Client: The target is a Spherulin 4-like cell surface protein from Helotiales, possibly just one domain of it, and the binder is a 94-residue minibinder.

Target sequence: MVLATSILIPLYLYPTKGAWTWVTNAIATYPSLPFTIIVNPDSGPGVLHEYPEDEYISGITNLTKYDNVKLLGYVDTRFMDKSTSEVDQEVETYKYWSTYTKANIAIDGIFFDDAVNEWTSASSGYMTDIASNAHALNLTVTFNPGTIADSEFFTIADKVVMIEDDYSAFTSRKGGSLNKIADTQQGQSSVIIYDFSGSQSQQDNTVNSIVASGVSEVYITTVEYTSQSKMWTQFVDAVNSAVGN

Starting design: MDYLRRLLRKFIVARVFGEDDEIYRVIERLLFGPLTPAQVEEDLRQFNQRDNEFHRKVREVMKQLPPEERRELHSFRNLLRFRIRRRRRRFRRR

Folding the sequences together gives this model.
Amino acid sequence: MVLATSILIPLYLYPTKGAWTWVTNAIATYPSLPFTIIVNPDSGPGVLHEYPEDEYISGITNLTKYDNVKLLGYVDTRFMDKSTSEVDQEVETYKYWSTYTKANIAIDGIFFDDAVNEWTSASSGYMTDIASNAHALNLTVTFNPGTIADSEFFTIADKVVMIEDDYSAFTSRKGGSLNKIADTQQGQSSVIIYDFSGSQSQQDNTVNSIVASGVSEVYITTVEYTSQSKMWTQFVDAVNSAVGN
Amino acid sequence: MDYLRRLLRKFIVARVFGEDDEIYRVIERLLFGPLTPAQVEEDLRQFNQRDNEFHRKVREVMKQLPPEERRELHSFRNLLRFRIRRRRRRFRRR
Repeated sequence: MVLATSILIPLYLYPTKGAWTWVTNAIATYPSLPFTIIVNPDSGPGVLHEYPEDEYISGITNLTKYDNVKLLGYVDTRFMDKSTSEVDQEVETYKYWSTYTKANIAIDGIFFDDAVNEWTSASSGYMTDIASNAHALNLTVTFNPGTIADSEFFTIADKVVMIEDDYSAFTSRKGGSLNKIADTQQGQSSVIIYDFSGSQSQQDNTVNSIVASGVSEVYITTVEYTSQSKMWTQFVDAVNSAVGN
Repeated sequence: MDYLRRLLRKFIVARVFGEDDEIYRVIERLLFGPLTPAQVEEDLRQFNQRDNEFHRKVREVMKQLPPEERRELHSFRNLLRFRIRRRRRRFRRR
């Protein structure tokens, strides 16, 4: 049983030549550290039932050659405003990429963004439907409500992003949000902190606290998701150290 | 802030929707406006109603742009959507 925290990267950066090198460098440097990378061509896969454009094919191919990498395809659920039929077609499009013969661009799971955090009769039906479709296609399911979500979602998802906060918000809650993740949920929970404004020692301490809480995935960035963190290598080093590698 | 306003005008007003479409005012309020929670919910409803059209139009524009501008529009779209969704989450976490 692996209980170690891994890195989750919202890689919402267009893959021009060299643009993703900072990611592949980290992956190569730490072959025992798992990385989960979210690719986001178009708030979704792009044109339904087609392969992605050449830049994404190239970028994804450079990721799939590493054994410590899992890829998630981004799908926006728009807080249930997008129909399950539309969501399912996007998921099926990501699965279609596995049929591409010129390179390995297969996606391992789906990152369902803008997910609801409350389990109601309406939301349970919606979220169970899209999760069941992805699982039937042998794709993992990650929900991003970006906040503490009802426990029932953990029965239909592989992972849930329970915290997505800027650093100021995270520190103002001082342990409160991490403490709201139940012991039984920690191994399925992800934590994302953006706009990190602290020192390197503060990033190290934050990583140590998150890893000690037992959560499954972490990402801390000094920016948002469209550029490399100014403290990226320090972040990766901190996670690798915290998990004992 | 000047960067996002510049890109809003450069891409959303000039290329994606056009100057006659009022949706840019909704986007501008969501990015920069002093909004109450009720106003955020209403503006998000209007934005979400046009989300599929927005992505289709961005794809059309991307095809016509040189690589540097494609990268810029792609990043702007992702950042714009992130910032807009962040407005709603700020109120929901209280």

How does the binder sit?

Consultant: Its third and fourth helices face a largely acidic surface. Helix 3 lies against the target's Asp42, Ser43 and Arg78. Helix 4 runs past the target's Tyr12, Tyr14, Tyr194 and Tyr225, extending arginines toward carboxylates such as Asp113, Asp114 and Glu164. The structures here are modeled, so every effect on binding is a prediction rather than a measurement.

Client: With that as the baseline, is binding tighter or looser after R89Y?

Consultant: Neither, really, in the prediction. The binder's Arg89 forms salt bridges with the target's Asp113, Asp114 and Glu164, whereas tyrosine rests against Gly146. Those bridges appear dispensable, and the baseline stays.

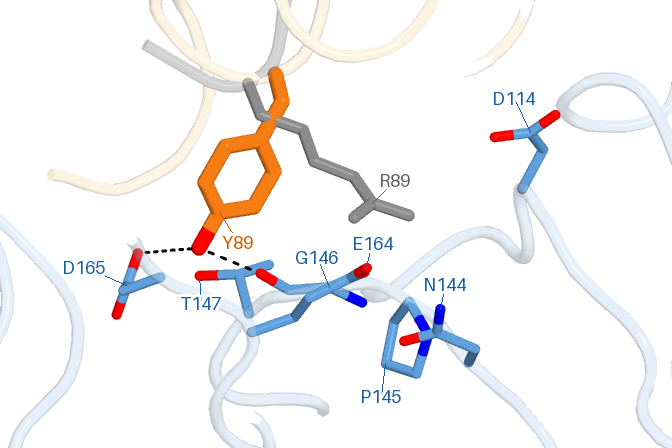
R89Y near the target's Asp114, Gly146 and Glu164, with the old side chain gray, the new one orange and target residues blue. Only one of the repeated predictions is pictured each time, with dashes for its possible hydrogen bonds; the text follows the consensus of the predictions, so the two can differ.

Client: With R77H, is binding to the target tightened or loosened?

Consultant: Seemingly neither, as modeled. The binder's Arg77 pairs with the target's Asp42 and hydrogen-bonds to the Pro41 backbone. The shorter, mostly neutral histidine only grazes Asp42, though neighboring binder Arg59 may cover that charge. The mutant is not adopted.

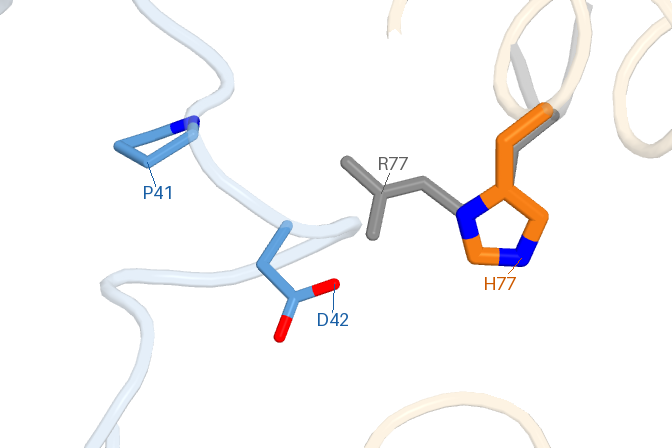
R77H beside the target's Pro41 and Asp42.

Client: Predict the outcome of R89W on complex formation.

Consultant: It is predicted to be unaffected. Tryptophan gives up the arginine's salt bridges and just brushes the target's Pro145 and Gly146. Like tyrosine, it seems tolerated without adding anything, so Arg89 remains.

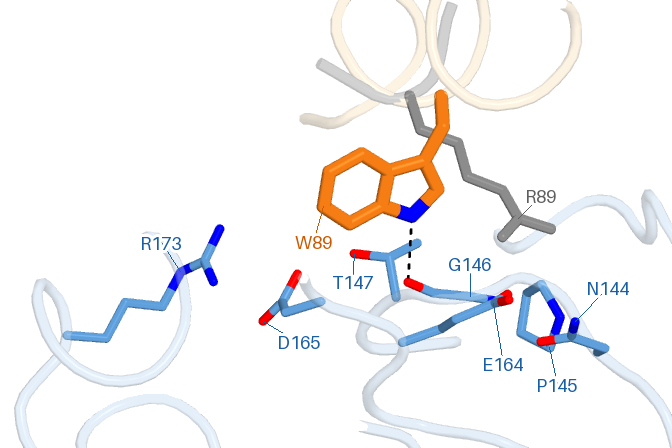
R89W near the target's Pro145, Gly146 and Glu164.

Client: Explain briefly how I23L changes binding.

Consultant: It leaves predicted binding as is. The position lies in binder helix 2, where neither isomer makes lasting contact with the target. Some distant contacts shift, but the baseline is unchanged.

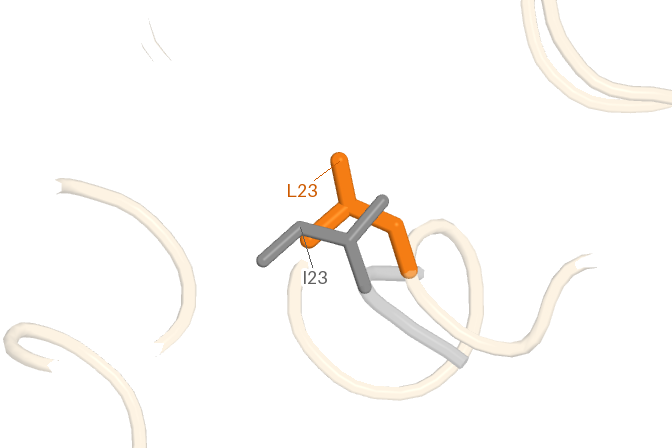
I23L, with no target residue close enough to be drawn.

Client: Tighter or looser binding after M62F+H74K?

Consultant: Far looser, by prediction, so both are dropped. The binder's His74 lies against the target's Tyr14 and hydrogen-bonds to Tyr56 and the backbone of Asn40 and Pro41. Lysine keeps the Tyr14 contact but trades those bonds for a salt bridge to Glu53. Binder Phe62 leans on Tyr14 and Glu53, where methionine only skimmed Tyr14. A flexible lysine may fit this niche less well than a compact ring, but the phenylalanine could also be responsible.

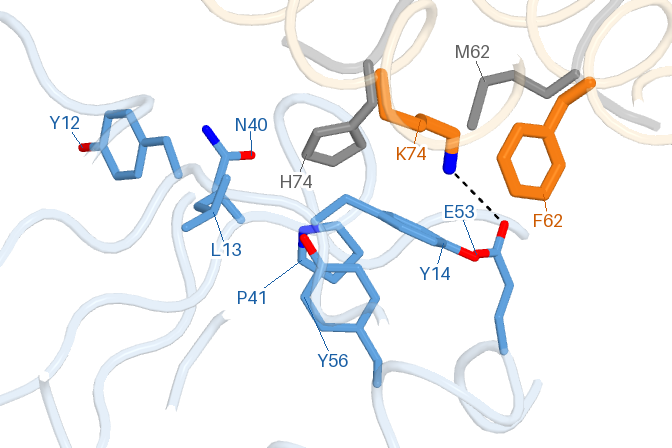
M62F+H74K among the target's Tyr14, Asn40, Pro41, Glu53 and Tyr56.

Client: Does N52Y+R70I tighten or loosen binding?

Consultant: Seemingly neither, in the model. Binder Tyr52 loses asparagine's hydrogen bonds to the target's Arg78 and Glu86, while Ile70 exchanges a salt bridge with the target's Glu55 for nonpolar contact with Tyr14. Gains and losses may cancel, or all may be minor. Neither substitution is kept.

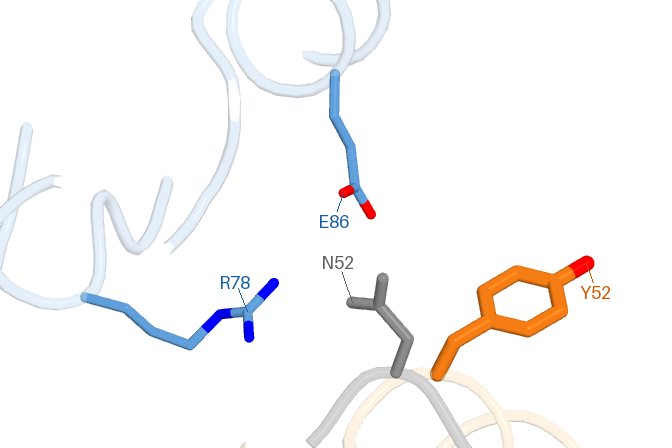
N52Y near the target's Arg78 and Glu86.

Client: What do you predict for complex formation with D51Y+H55P+S75N?

Consultant: It is predicted to be strongly disfavored, and the baseline stands. Binder Tyr51 still touches the target's Arg78 but lacks aspartate's salt bridge to it. Binder His55 nestles against the target's Asp42 and Ser43, while proline hardly reaches Asp42. Binder Asn75 does more than serine, meeting the target's Leu13 and Thr226 and hydrogen-bonding to the Tyr14 backbone. Proline lacks the amide hydrogen a helix needs, making it a plausible culprit, though its effect is not isolated.

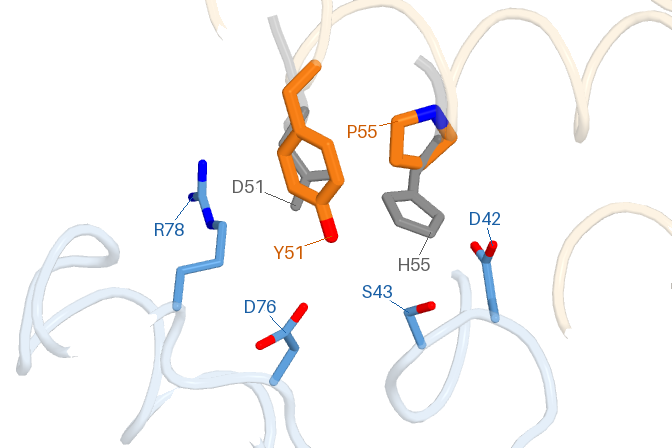
D51Y+H55P beside the target's Asp42, Ser43, Asp76 and Arg78.

Client: How does N52D+R77L change binding?

Consultant: It is expected to leave binding as is. Binder Asp52 replaces hydrogen bonds with a like charge near the target's Glu86, and Leu77 loses arginine's hold on the target's Pro41 and Asp42. Both look unfavorable, so the result again suggests that these positions contribute little. The baseline stays.

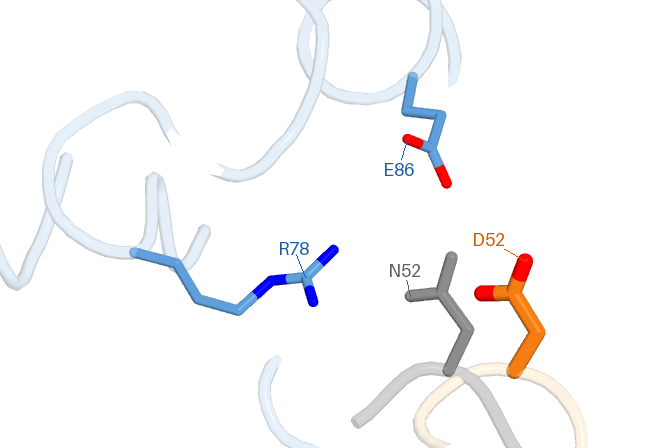
N52D near the target's Arg78 and Glu86.

Client: Tighter or looser after N48R+R59N?

Consultant: Looser, as computed, so neither is retained. Binder position 48 moves from touching the target's Arg78 to a salt bridge with Asp81. At binder position 59, close contact and a salt bridge with the target's Asp42 shrink to a hydrogen bond. The shorter side chain may cover that loop poorly, or the new arginine may sit badly near the target's Arg78.

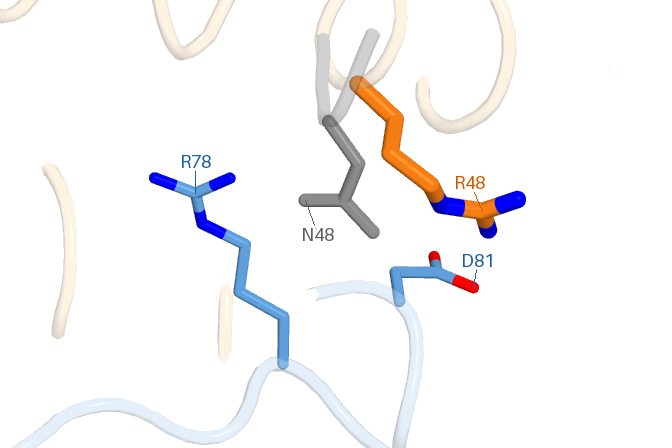
N48R beside the target's Arg78 and Asp81.

Client: With S75A+R85K, is binding tightened or loosened?

Consultant: Tightened, by the look of the prediction, and this mutant becomes the baseline. Binder Arg85 pairs with the target's Asp76 and Asp114, whereas lysine pairs with Asp113 and Glu164. Binder Ala75, like serine, lightly touches the target's Thr226. Lysine's compact charged tip may suit the acidic cluster, and alanine may steady the helix, but their shares cannot be separated.

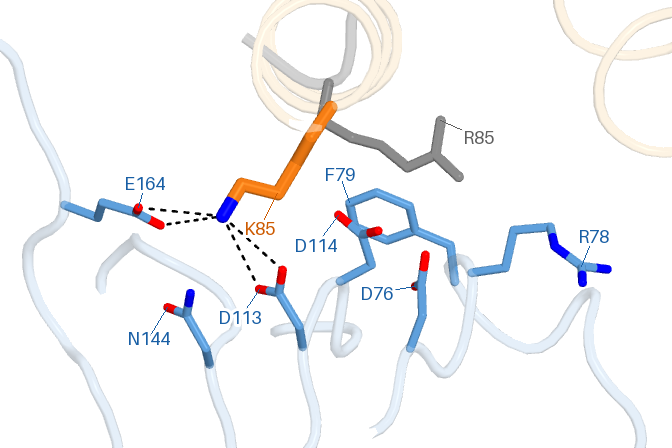
R85K among the target's Asp76, Asp113, Asp114 and Glu164.

Client: Predict how R59W+N78Q affects complex formation.

Consultant: No real change is predicted. Binder Trp59 loses the salt bridge to the target's Asp42 but lies across Asp42, Gly46 and Val47, so bulk may stand in for charge. Binder Gln78 stays against the target's Tyr12, swapping a hydrogen bond to its backbone for bonds to Asn40 and Ser43. Neither is carried forward.

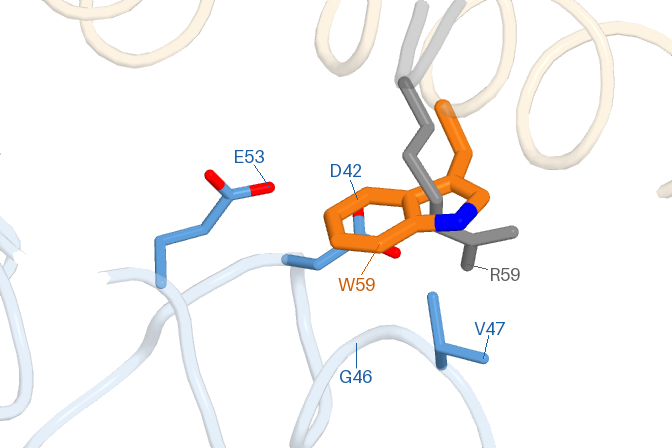
R59W against the target's Asp42, Gly46 and Val47.

Client: How does R92Y change binding?

Consultant: It boosts predicted binding and joins the baseline. Arg92, in the binder's tail, touches the target's Phe79, yet tyrosine makes no persistent contact. Elsewhere, binder Lys85 gains a salt bridge to the target's Asp114 as binder Arg88 loses one. The contacts do not clearly explain the gain, though less crowding of positive charge in the tail might help.

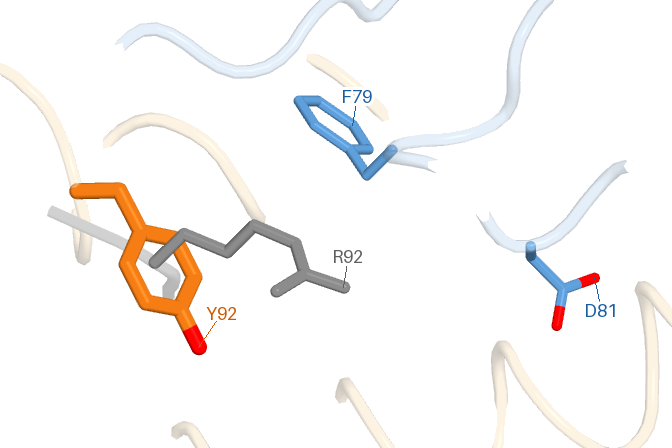
R92Y near the target's Phe79 and Asp81.

Client: Tighter or looser binding after R70T+F82L+R86I?

Consultant: Neither, really, as modeled. Binder Thr70 keeps contact with the target's Tyr14 but loses the Glu55 salt bridge. Binder Leu82 retains phenylalanine's contact with the target's Glu224 and Tyr225, though not Tyr194. Binder Ile86 still meets Tyr194, without arginine's bridges to Asp195 and Glu224. Nonpolar contact may be enough here, but the baseline is unchanged.

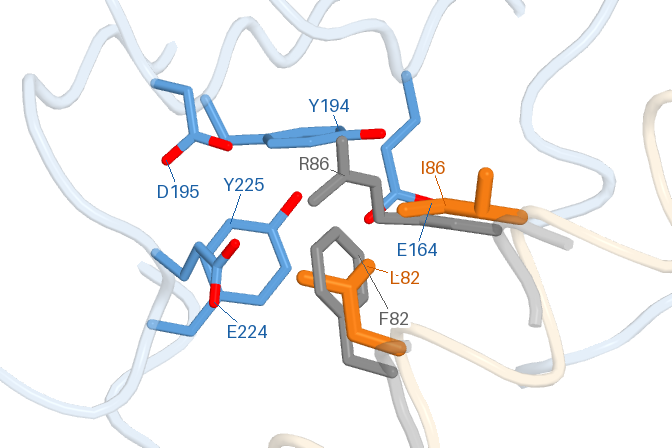
F82L+R86I beside the target's Tyr194, Asp195, Glu224 and Tyr225.

Client: Does N52D alone tighten or loosen binding?

Consultant: Seemingly neither, by prediction. A hydrogen bond to the target's Glu86 gives way to neighboring negative charges, perhaps screened by water. This fits the earlier tolerance at binder position 52, and asparagine stays.

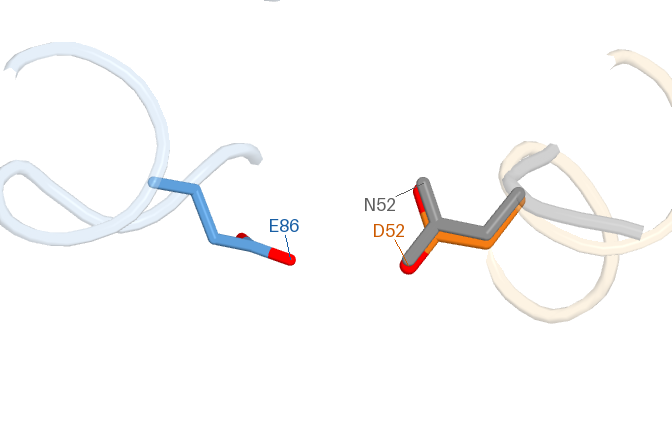
N52D near the target's Glu86.

Client: Predict the outcome of V13D+P67L+R71V on complex formation.

Consultant: It is predicted to be favored, and all three enter the baseline. Binder Leu67 settles against the target's Tyr14 and Thr16, where proline only grazed Thr16. Binder Val71 keeps arginine's contact with Tyr14 but not Thr16. Binder position 13 stays clear of the target with either residue. Binder His74 gains contact with the target's Tyr56 while losing its bonds to the Asn40 and Pro41 backbone. Nonpolar cover around Tyr14 is a plausible cause, though no substitution is isolated.

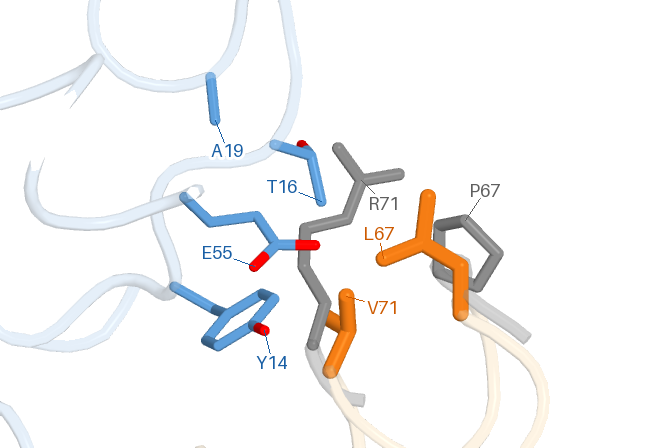
P67L+R71V beside the target's Tyr14 and Thr16.

Client: Which design is best overall?

Consultant: This one, carrying V13D+P67L+R71V+S75A+R85K+R92Y. It is predicted to bind far better than the start, with a confidently modeled interface.

Final design: MDYLRRLLRKFIDARVFGEDDEIYRVIERLLFGPLTPAQVEEDLRQFNQRDNEFHRKVREVMKQLPLEERVELHAFRNLLRFRIKRRRRRFYRR

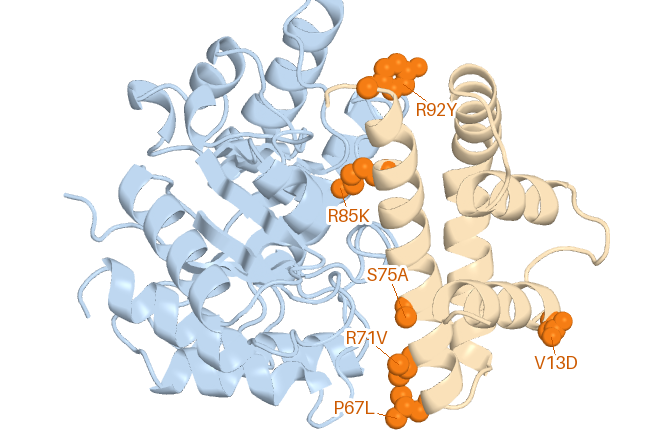
The whole final complex, with the target pale blue, the binder pale orange and side chains that differ from the start as orange spheres.

Client: So what does this target want from a binder?

Consultant: The predictions favor a helix that combines nonpolar contact with well-placed positive charge. Around the target's Tyr14, they favor leucine and valine at binder positions 67 and 71, histidine at 74 bonding to the target's Tyr56, and a small alanine at 75. Binder Lys85 suits the target's Asp113, Asp114 and Glu164, while a hydrophobic residue at 82 meets the target's Tyr225. On helix 3, they favor keeping Asp51 by the target's Arg78, with His55 and a large side chain at 59 over the target's Asp42. Most of these preferences are inferred from combined substitutions, and only tyrosine at 92 improves the prediction on its own.

Binder positions 52, 70, 77, 86 and 89 tolerate losing their polar contacts, so a modeled salt bridge need not be essential. The combinations to avoid are those that put proline within helix 3 while removing Asp51, replace His74 with lysine alongside Phe62, or shorten Arg59 while adding arginine at 48.